The starting design is a nanobody directed at a putative kinase from Actinomycetes. Every structure and outcome here comes from computation, not experiment.

Target sequence: MTRLLITRGLPASGKTTFARTLQPHVVRVNRDDLRRMLHGRRLYTDRAEAEVSLAQRAAVDALLGRGVSVIVDDTNLRDDAVRRWAATAARHGAGFEVHDFTDVPLEECIRRDAGRDEDDRVGADGIRRMHALYLAGPADGPGV

Starting binder: EVQLVESGGGLVQAGGSLRLSCVASGIDLGYDVNAWYRQPPGNERDWVATINDEKTGYADSVKGRFTVSRDNAKNTLYLQMNSLEPEDTATYYCWDLKDMIWGQGTLVTVSS

Here is the predicted structure of the unmutated complex.
């Protein structure tokens, strides 16, 4: 059975380490690798991000359409990301599973990120912003 | 019917060791991707270790302490857990990629 797997979590939460352990049985698609491949570096402009998203969707759709299992190794923290990937899996009759890394503590992700190669590093401010935006709740807070 | 059944959990003091087993039936593990996950009380399932035909991989929190292996003749996945810490307390699950199935879990409790 063809599978679409996605990771979900902050930078440096262990998503890529996990995703690589599934290779070569599952093809890995990752936005940072696409950013570097398409533009030579991680630009993060609206136009560049749209081009990365286009390439990502095209690759995932084509692979699933040929019966190839895929893992989308990204943060996938936006609410619509999980729903859009679930819909993609459904269009291809693929199984869908989320491998969640969101309970790795924020400060641990920051510490691990600081130890990464500069090309892979996101930085504490970026990670804190992602946490505040996607994982910190209202009064009940997902951080608690 | 495809089933994964974990065993070997129990109470252990910090610094101790346990070996978990996951026996598969209805599926052949030797040509598959298998993993161990754990669910600490009140938390989500966390990836622990993966094994396939070519490699093994480990979460940062368990590297150097835990070892995943398979015995294809017994159709059994293992997790050797050494230098256990109270933070390793969780229900441990095995997982199979081919059928995307989970075992029922085995509880490991590590006391101070």
């Amino acid at each position: 059975m063809t599978r679409l797997l996605i990771t979900r979590g902050l930078p440096a939460s262990g998503k890529t380490t996990f995703a690589r352990t599934l290779q070569p049985h599952v093809v890995r698609v990752n936005r940072d690798d696409l950013r570097r491949m398409l533009h030579g570096r991680r630009l993060y402009t609206d136009r560049a991000e749209a081009e990365v998203s286009l390439a990502q969707r095209a690759a995932v759709d084509a692979l699933l359409g040929r019966g190839v299992s895929v893992i989308v190794d990204d943060t996938n923290l936006r609410d619509d990301a999980v729903r859009r990937w679930a819909a993609t899996a459904a269009r291809h009759g693929a199984g869908f599973e989320v491998h969640d890394f969101t309970d790795v503590p924020l400060e641990e992700c920051i510490r691990r990120d600081a130890g990464r190669d500069e090309d892979d590093r996101v930085g504490a401010d970026g990670i804190r912003r992602m946490h505040a935006l996607y994982l910190a709740g209202p009064a009940d807070g997902p951080g608690v | 019917e495809v089933q994964l059944v974990e065993s070997g959990g129990g109470l252990v003091q910090a610094g101790g060791s346990l070996r978990l087993s996951c026996v598969a039936s209805g599926i052949d593990l030797g040509y598959d991707v298998n993993a161990w996950y754990r669910q600490p009380p009140g938390n989500e399932r966390d990836w622990v270790a993966t094994i396939n035909d070519e490699k093994t991989g480990y979460a940062d929190s368990v590297k150097g302490r835990f070892t995943v292996s398979r015995d294809n003749a017994k159709n059994t996945l293992y997790l050797q857990m050494n230098s256990l810490e109270p933070e390793d307390t969780a229900t441990y699950y095995c997982w199979d990629l081919k059928d995307m199935i989970w075992g029922q879990g085995t509880l490991v409790t590590v006391s101070s």

Residues are numbered sequentially along each chain, without an antibody numbering scheme. The binder uses its framework as well as its loops. Its Trp47 lies against target Thr17, Phe18, Thr21 and Phe101, its Tyr37 hydrogen bonds to target His99, and its Asp60 forms a salt bridge with target Arg112. CDR2 meets the target from Arg20 to His25, while CDR3 covers the strands bearing target Arg3 and Glu97. Each variant is built on the best design so far and compared with that reference.

Is N52A/Y58H/W95S predicted to harm or help the complex?

Result: It is very harmful, and the binder cannot be placed reliably. Binder Asn52 hydrogen bonds to the backbone of target Thr21 and Gln23, and binder Trp95 rests on target Leu22 and His99 while bonding to Glu97. Alanine and serine probably cannot replace these contacts. Binder Tyr58 only grazes the target, but the three effects cannot be separated.

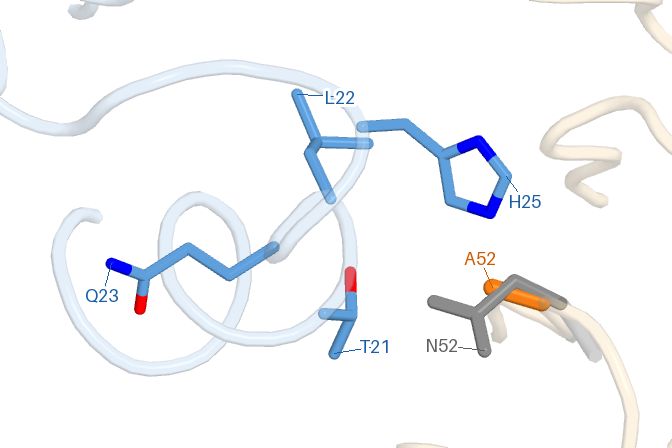
N52A, overlaid on the earlier pose near target Thr21, Gln23 and His25, with the old side chain gray, the new one orange and target residues blue. Here and below, any dashes link polar atoms that lie close in one sampled model; the text goes by what most predictions agree on, which may be fewer bonds.

What consequence does D99Y have for predicted binding?

Result: Essentially none, so the reference stays. Aspartate and tyrosine alike only brush target Arg3, which suggests that this CDR3 side chain contributes little here.

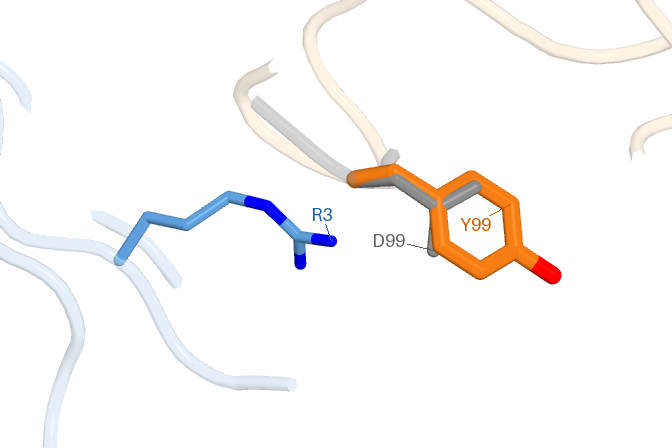
D99Y beside target Arg3.

Does K98P leave predicted binding better or worse than the reference?

Result: Worse. Lysine and proline at this CDR3 position both make a backbone hydrogen bond to target Arg3, so the contacts do not explain the loss. Proline may constrain this loop unfavorably.

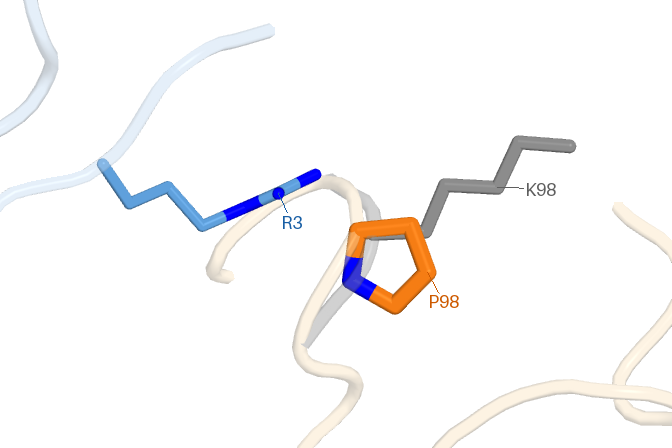
K98P beside target Arg3.

Is L97F/D99Y/M100L expected to be harmful or helpful?

Result: Helpful, and this variant becomes the reference. Binder Leu97 contacts target Val26 and bonds through its backbone to Arg3; phenylalanine lacks that bond but spreads across target Arg3, Leu5, Val26 and Ser69. Binder Leu100 keeps methionine's contacts with target Arg3, Gly95 and Glu97, and Tyr99 stays peripheral. Binder Val33 also reaches target Leu22, and binder Trp95 reaches target Leu5. Fuller hydrophobic packing is a plausible cause, though no single mutation can be credited.

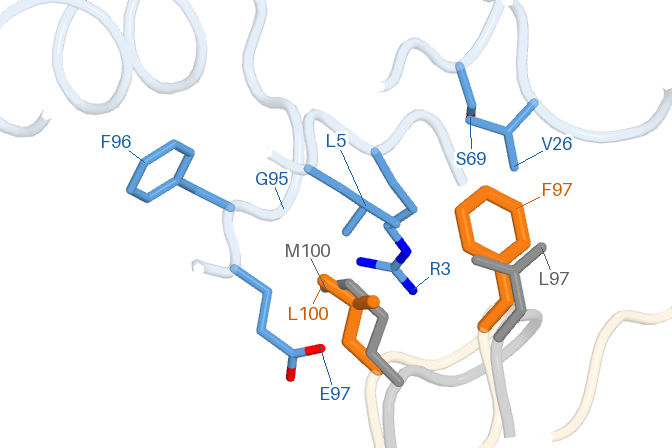
L97F and M100L among target Arg3, Leu5, Val26, Ser69 and Glu97.

How does G57L/Y99W/L100R affect modelled binding?

Result: Binding becomes much weaker, with no dependable pose. Binder Gly57 in CDR2 and Tyr99 make only glancing contact, whereas Leu100 lies against target Arg3. Arginine there could repel Arg3, or leucine at 57 could crowd target Thr21.

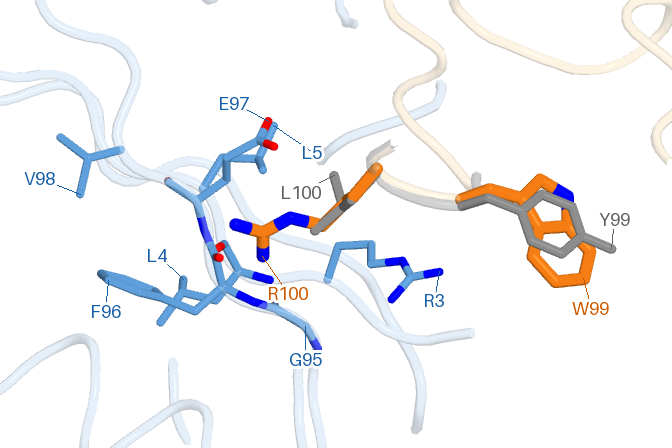
L100R and Y99W, overlaid on the earlier pose near target Arg3, Leu5 and Glu97.

Is Y31D/E54G/L100F predicted to bind better or worse than the reference?

Result: Far worse. Binder position 31 in CDR1 remains marginal, but Gly54 gives up glutamate's contact with target Pro24, and Phe100 loses leucine's contact with target Gly95. Binder Lys55 also loses its bond to the target Arg20 backbone. Both CDR2 and CDR3 seem to fit less well, despite a new bond from binder Asn52 to target His25.

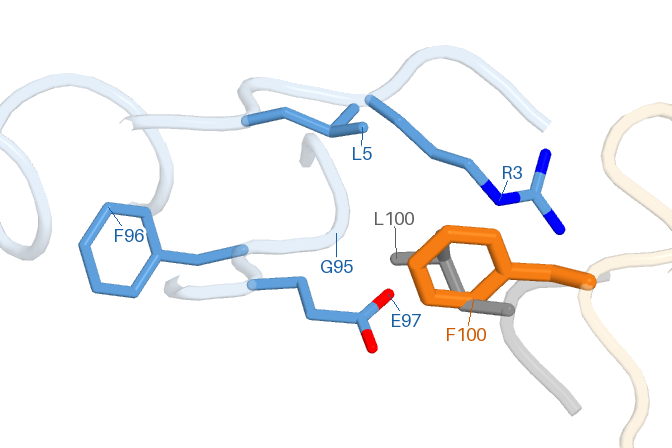
L100F near target Arg3, Gly95 and Glu97.

Does D32N/E54P/G57H harm or help the modelled complex?

Result: It harms it greatly, leaving the binder's position uncertain. In the reference, binder Asp32 skims target His25, Glu54 touches target Pro24, and Gly57 skims target Thr21. Adding proline and replacing glycine could distort CDR2. Both variants that enlarge Gly57 lack a reliable pose, though neither changes it alone.

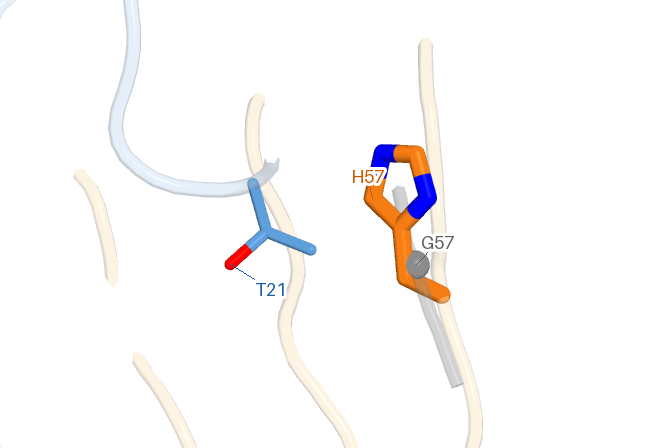
G57H beside target Thr21.

What does K55I/Y58F/F97Y do to predicted binding?

Result: Binding becomes much weaker. Binder Tyr97 gains hydrogen bonds to target Ser69 and Arg3, but Ile55 loses lysine's bonds to the backbone of target Arg20 and Gln23. Binder Phe58, like tyrosine, hardly meets target Thr17. Elsewhere, binder Trp95 loses its bond to target Glu97. The new bonds apparently do not offset the losses, and the responsible mutation is unclear.

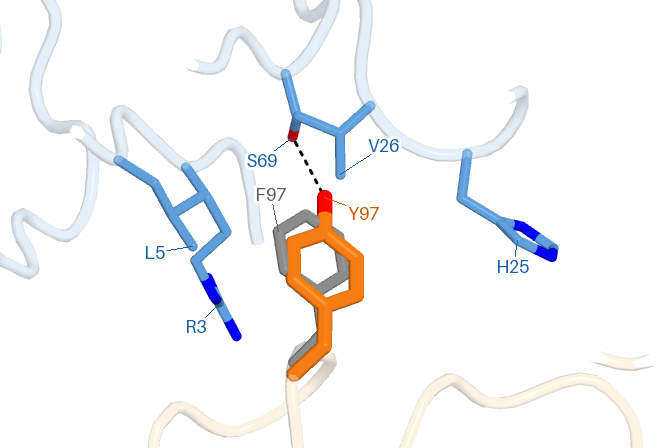
F97Y among target Arg3, Leu5, Val26 and Ser69.

Does W95R leave the binder better or worse off in the prediction?

Result: Far worse. Arginine forms a salt bridge with target Glu97 but gives up tryptophan's packing against target Leu5, Leu22 and His99. Binder Trp47 also loses target Phe101. This site appears to need a broad ring more than a complementary charge.

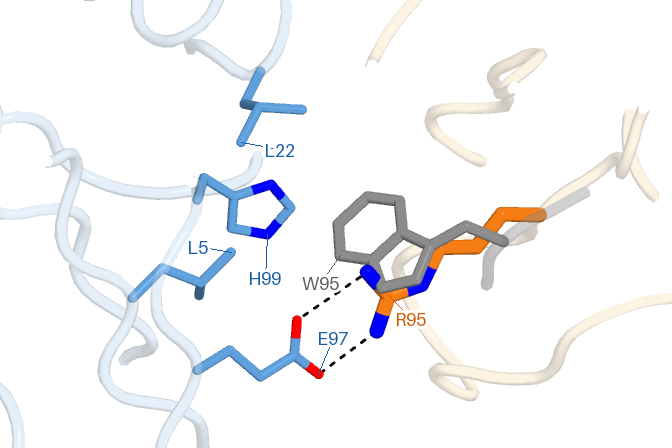
W95R among target Leu5, Leu22, Glu97 and His99.

Is Y31F/Y99W/L100H harmful or helpful to the computed complex?

Result: Very harmful. Binder Phe31 remains peripheral, and Trp99 makes no lasting contact. Binder His100 hydrogen bonds to target Arg3 and Glu97 but loses Gly95, while binder Tyr37 and Trp95 lose packing against target His99 and Leu5, respectively. The polar gains may come at the expense of the surrounding fit.

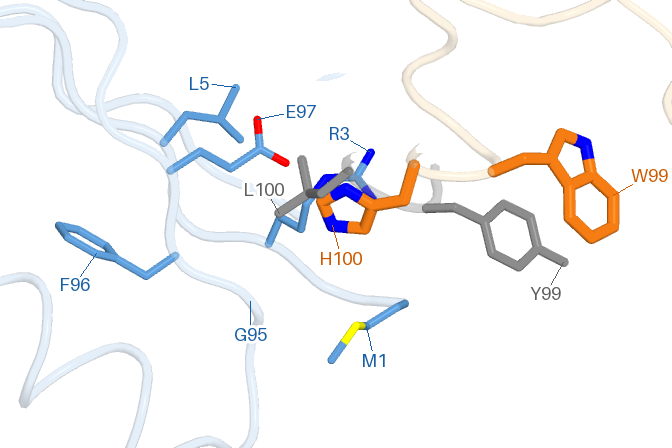
L100H and Y99W near target Met1, Arg3, Gly95 and Glu97.

What consequence is predicted for L100F alone?

Result: Binding becomes much weaker. The ring keeps target Arg3 and Glu97 but loses Gly95, and binder Trp95 loses both its contact with target Leu5 and its bond to Glu97. A rigid ring probably fits this spot poorly and disturbs its neighbor. This mutation could also account for the earlier Y31D/E54G/L100F result.

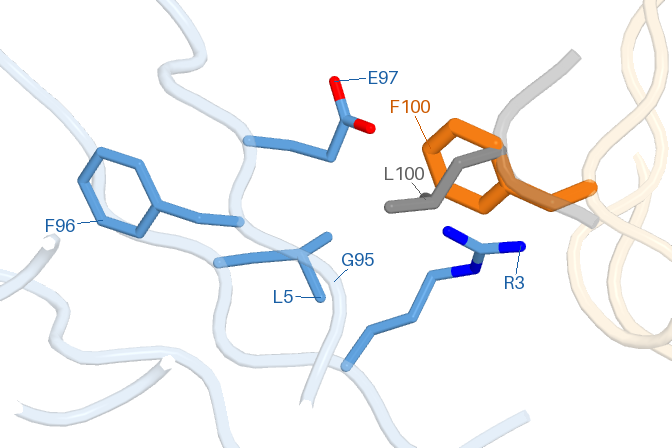
L100F beside target Arg3, Leu5, Gly95 and Glu97.

Is T50I expected to bind better or worse than the reference?

Result: Far worse, and no trustworthy pose emerges. Binder Thr50 in CDR2 both touches target Thr21 and hydrogen bonds to it. Isoleucine removes the hydroxyl and adds bulk, either of which could upset a close polar fit.

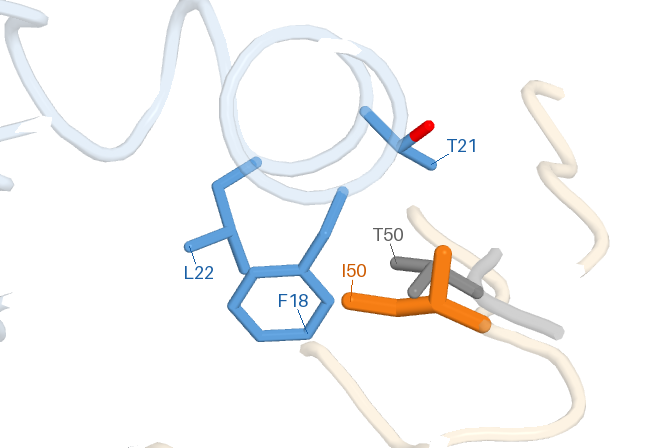
T50I near target Phe18, Thr21 and Leu22.

Is K98P predicted to harm or help the current reference?

Result: It helps, and the variant becomes the reference. Proline keeps the backbone bond to target Arg3 and now rests against target Met1. Binder Leu100 reaches target Leu5, and binder Asn52 and Asp53 bond to target His25, although some contacts with target Thr21, Leu22 and Pro24 lapse. The same mutation sets back the starting design, so its value appears to depend on the neighboring L97F/D99Y/M100L changes.

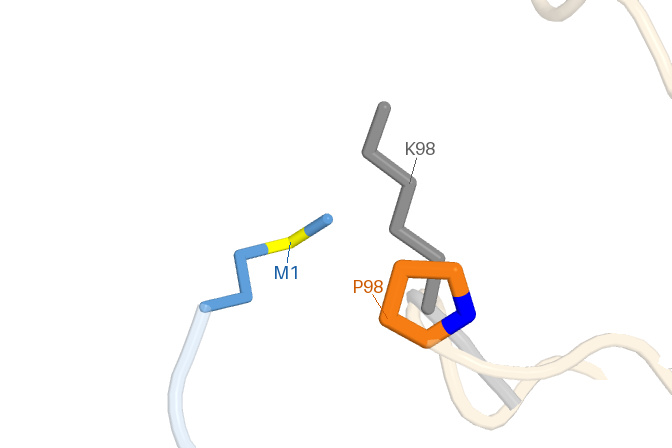
K98P beside target Met1.

How does Y31G/V33I/K55T change predicted binding?

Result: Binding becomes stronger, and all three mutations carry forward. In CDR1, binder Ile33 keeps valine's contact with target His25 and extends to Leu22, plausibly filling a hydrophobic gap. Binder Gly31 and Thr55 make no persistent contact, so Lys55's bonds to the target backbone are dispensable in this setting. Ile33 is the likeliest contributor, but it is not tested alone.

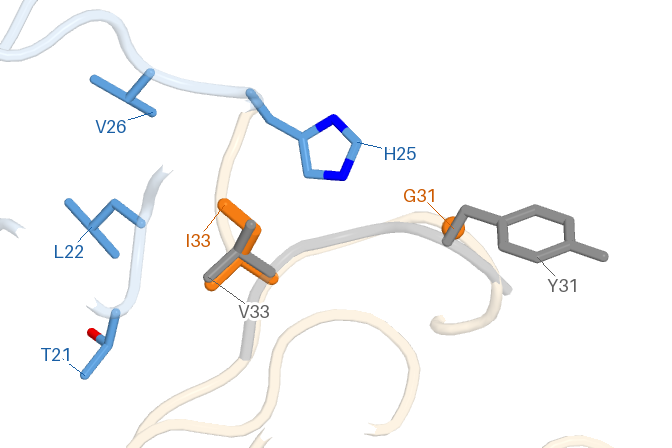
V33I and Y31G near target Leu22 and His25.

Does P98D leave modelled binding better or worse?

Result: Far worse. Aspartate retains the backbone bond to target Arg3, but both it and binder Tyr99 lose contact with target Met1. Binder Asn52 also loses its bond to target Gln23. Proline's nonpolar ring and restricted backbone seem to suit this loop better than a negative charge, even near an arginine.

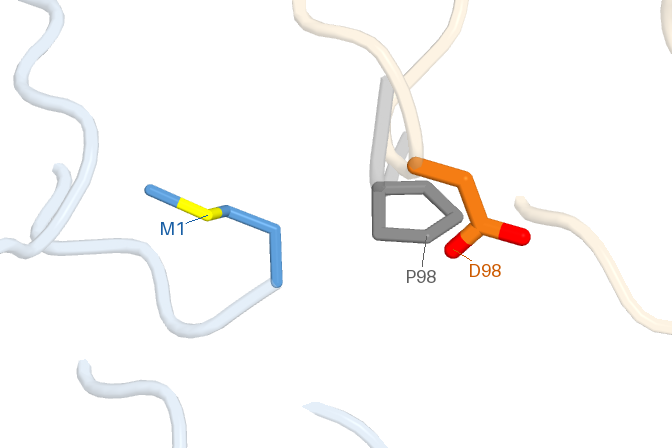
P98D beside target Met1.

Is I33L expected to harm or help the complex?

Result: It is very harmful. Leucine still touches target Leu22 and His25, but binder Asn52 loses its bonds to the backbone of target Thr21 and Gln23. Moving the side-chain branch, which valine and isoleucine both carry next to the backbone, may displace CDR2.

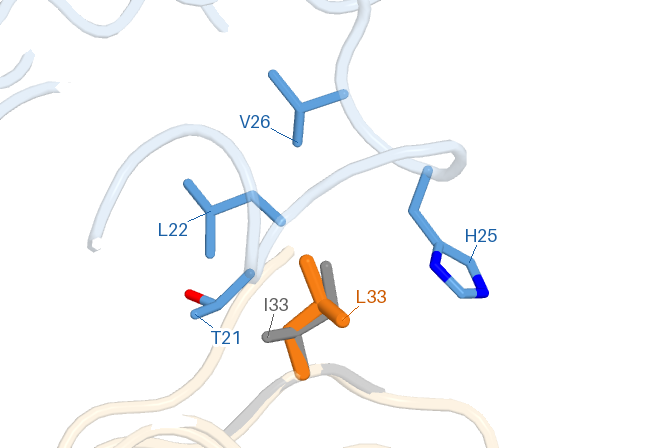
I33L near target Thr21, Leu22 and His25.

The best design overall carries Y31G/V33I/K55T/L97F/K98P/D99Y/M100L. It is predicted to bind far better than the start, with a confidently modelled interface.

Final binder: EVQLVESGGGLVQAGGSLRLSCVASGIDLGGDINAWYRQPPGNERDWVATINDETTGYADSVKGRFTVSRDNAKNTLYLQMNSLEPEDTATYYCWDFPYLIWGQGTLVTVSS

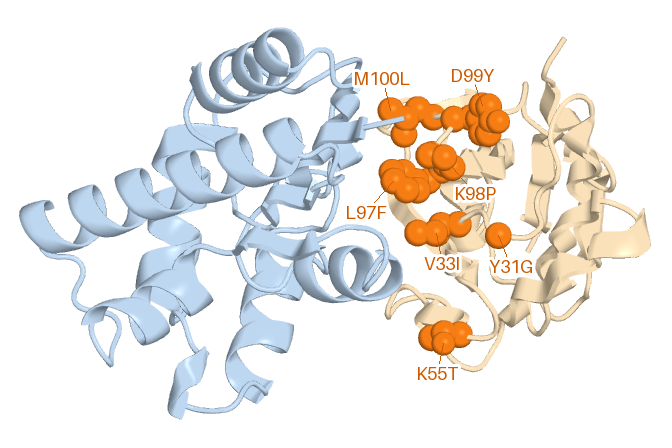
The final complex, with the target pale blue, the binder pale orange and side chains that differ from the start as orange spheres.

The predictions favor close hydrophobic packing over target Leu5, Leu22 and Val26. In the binder's CDR3, that means tryptophan at 95, phenylalanine at 97 and leucine at 100, with proline at 98 against target Met1 once those neighbors are in place. In CDR1, isoleucine at 33 suits target Leu22 and His25. In CDR2, the small polar Thr50 and Asn52 supply hydrogen bonds around target Thr21 and Gln23. Framework residues Tyr37, Trp47, Asp60 and Trp102 keep their contacts from start to finish, though none is tested by mutation.

The predictions disfavor binder Arg95, Asp98, Phe100, Ile50 and Leu33, each introduced alone, and give more tentative warning against enlarging Gly57. Added hydrogen bonds or salt bridges do not appear to pay when the surrounding packing is lost.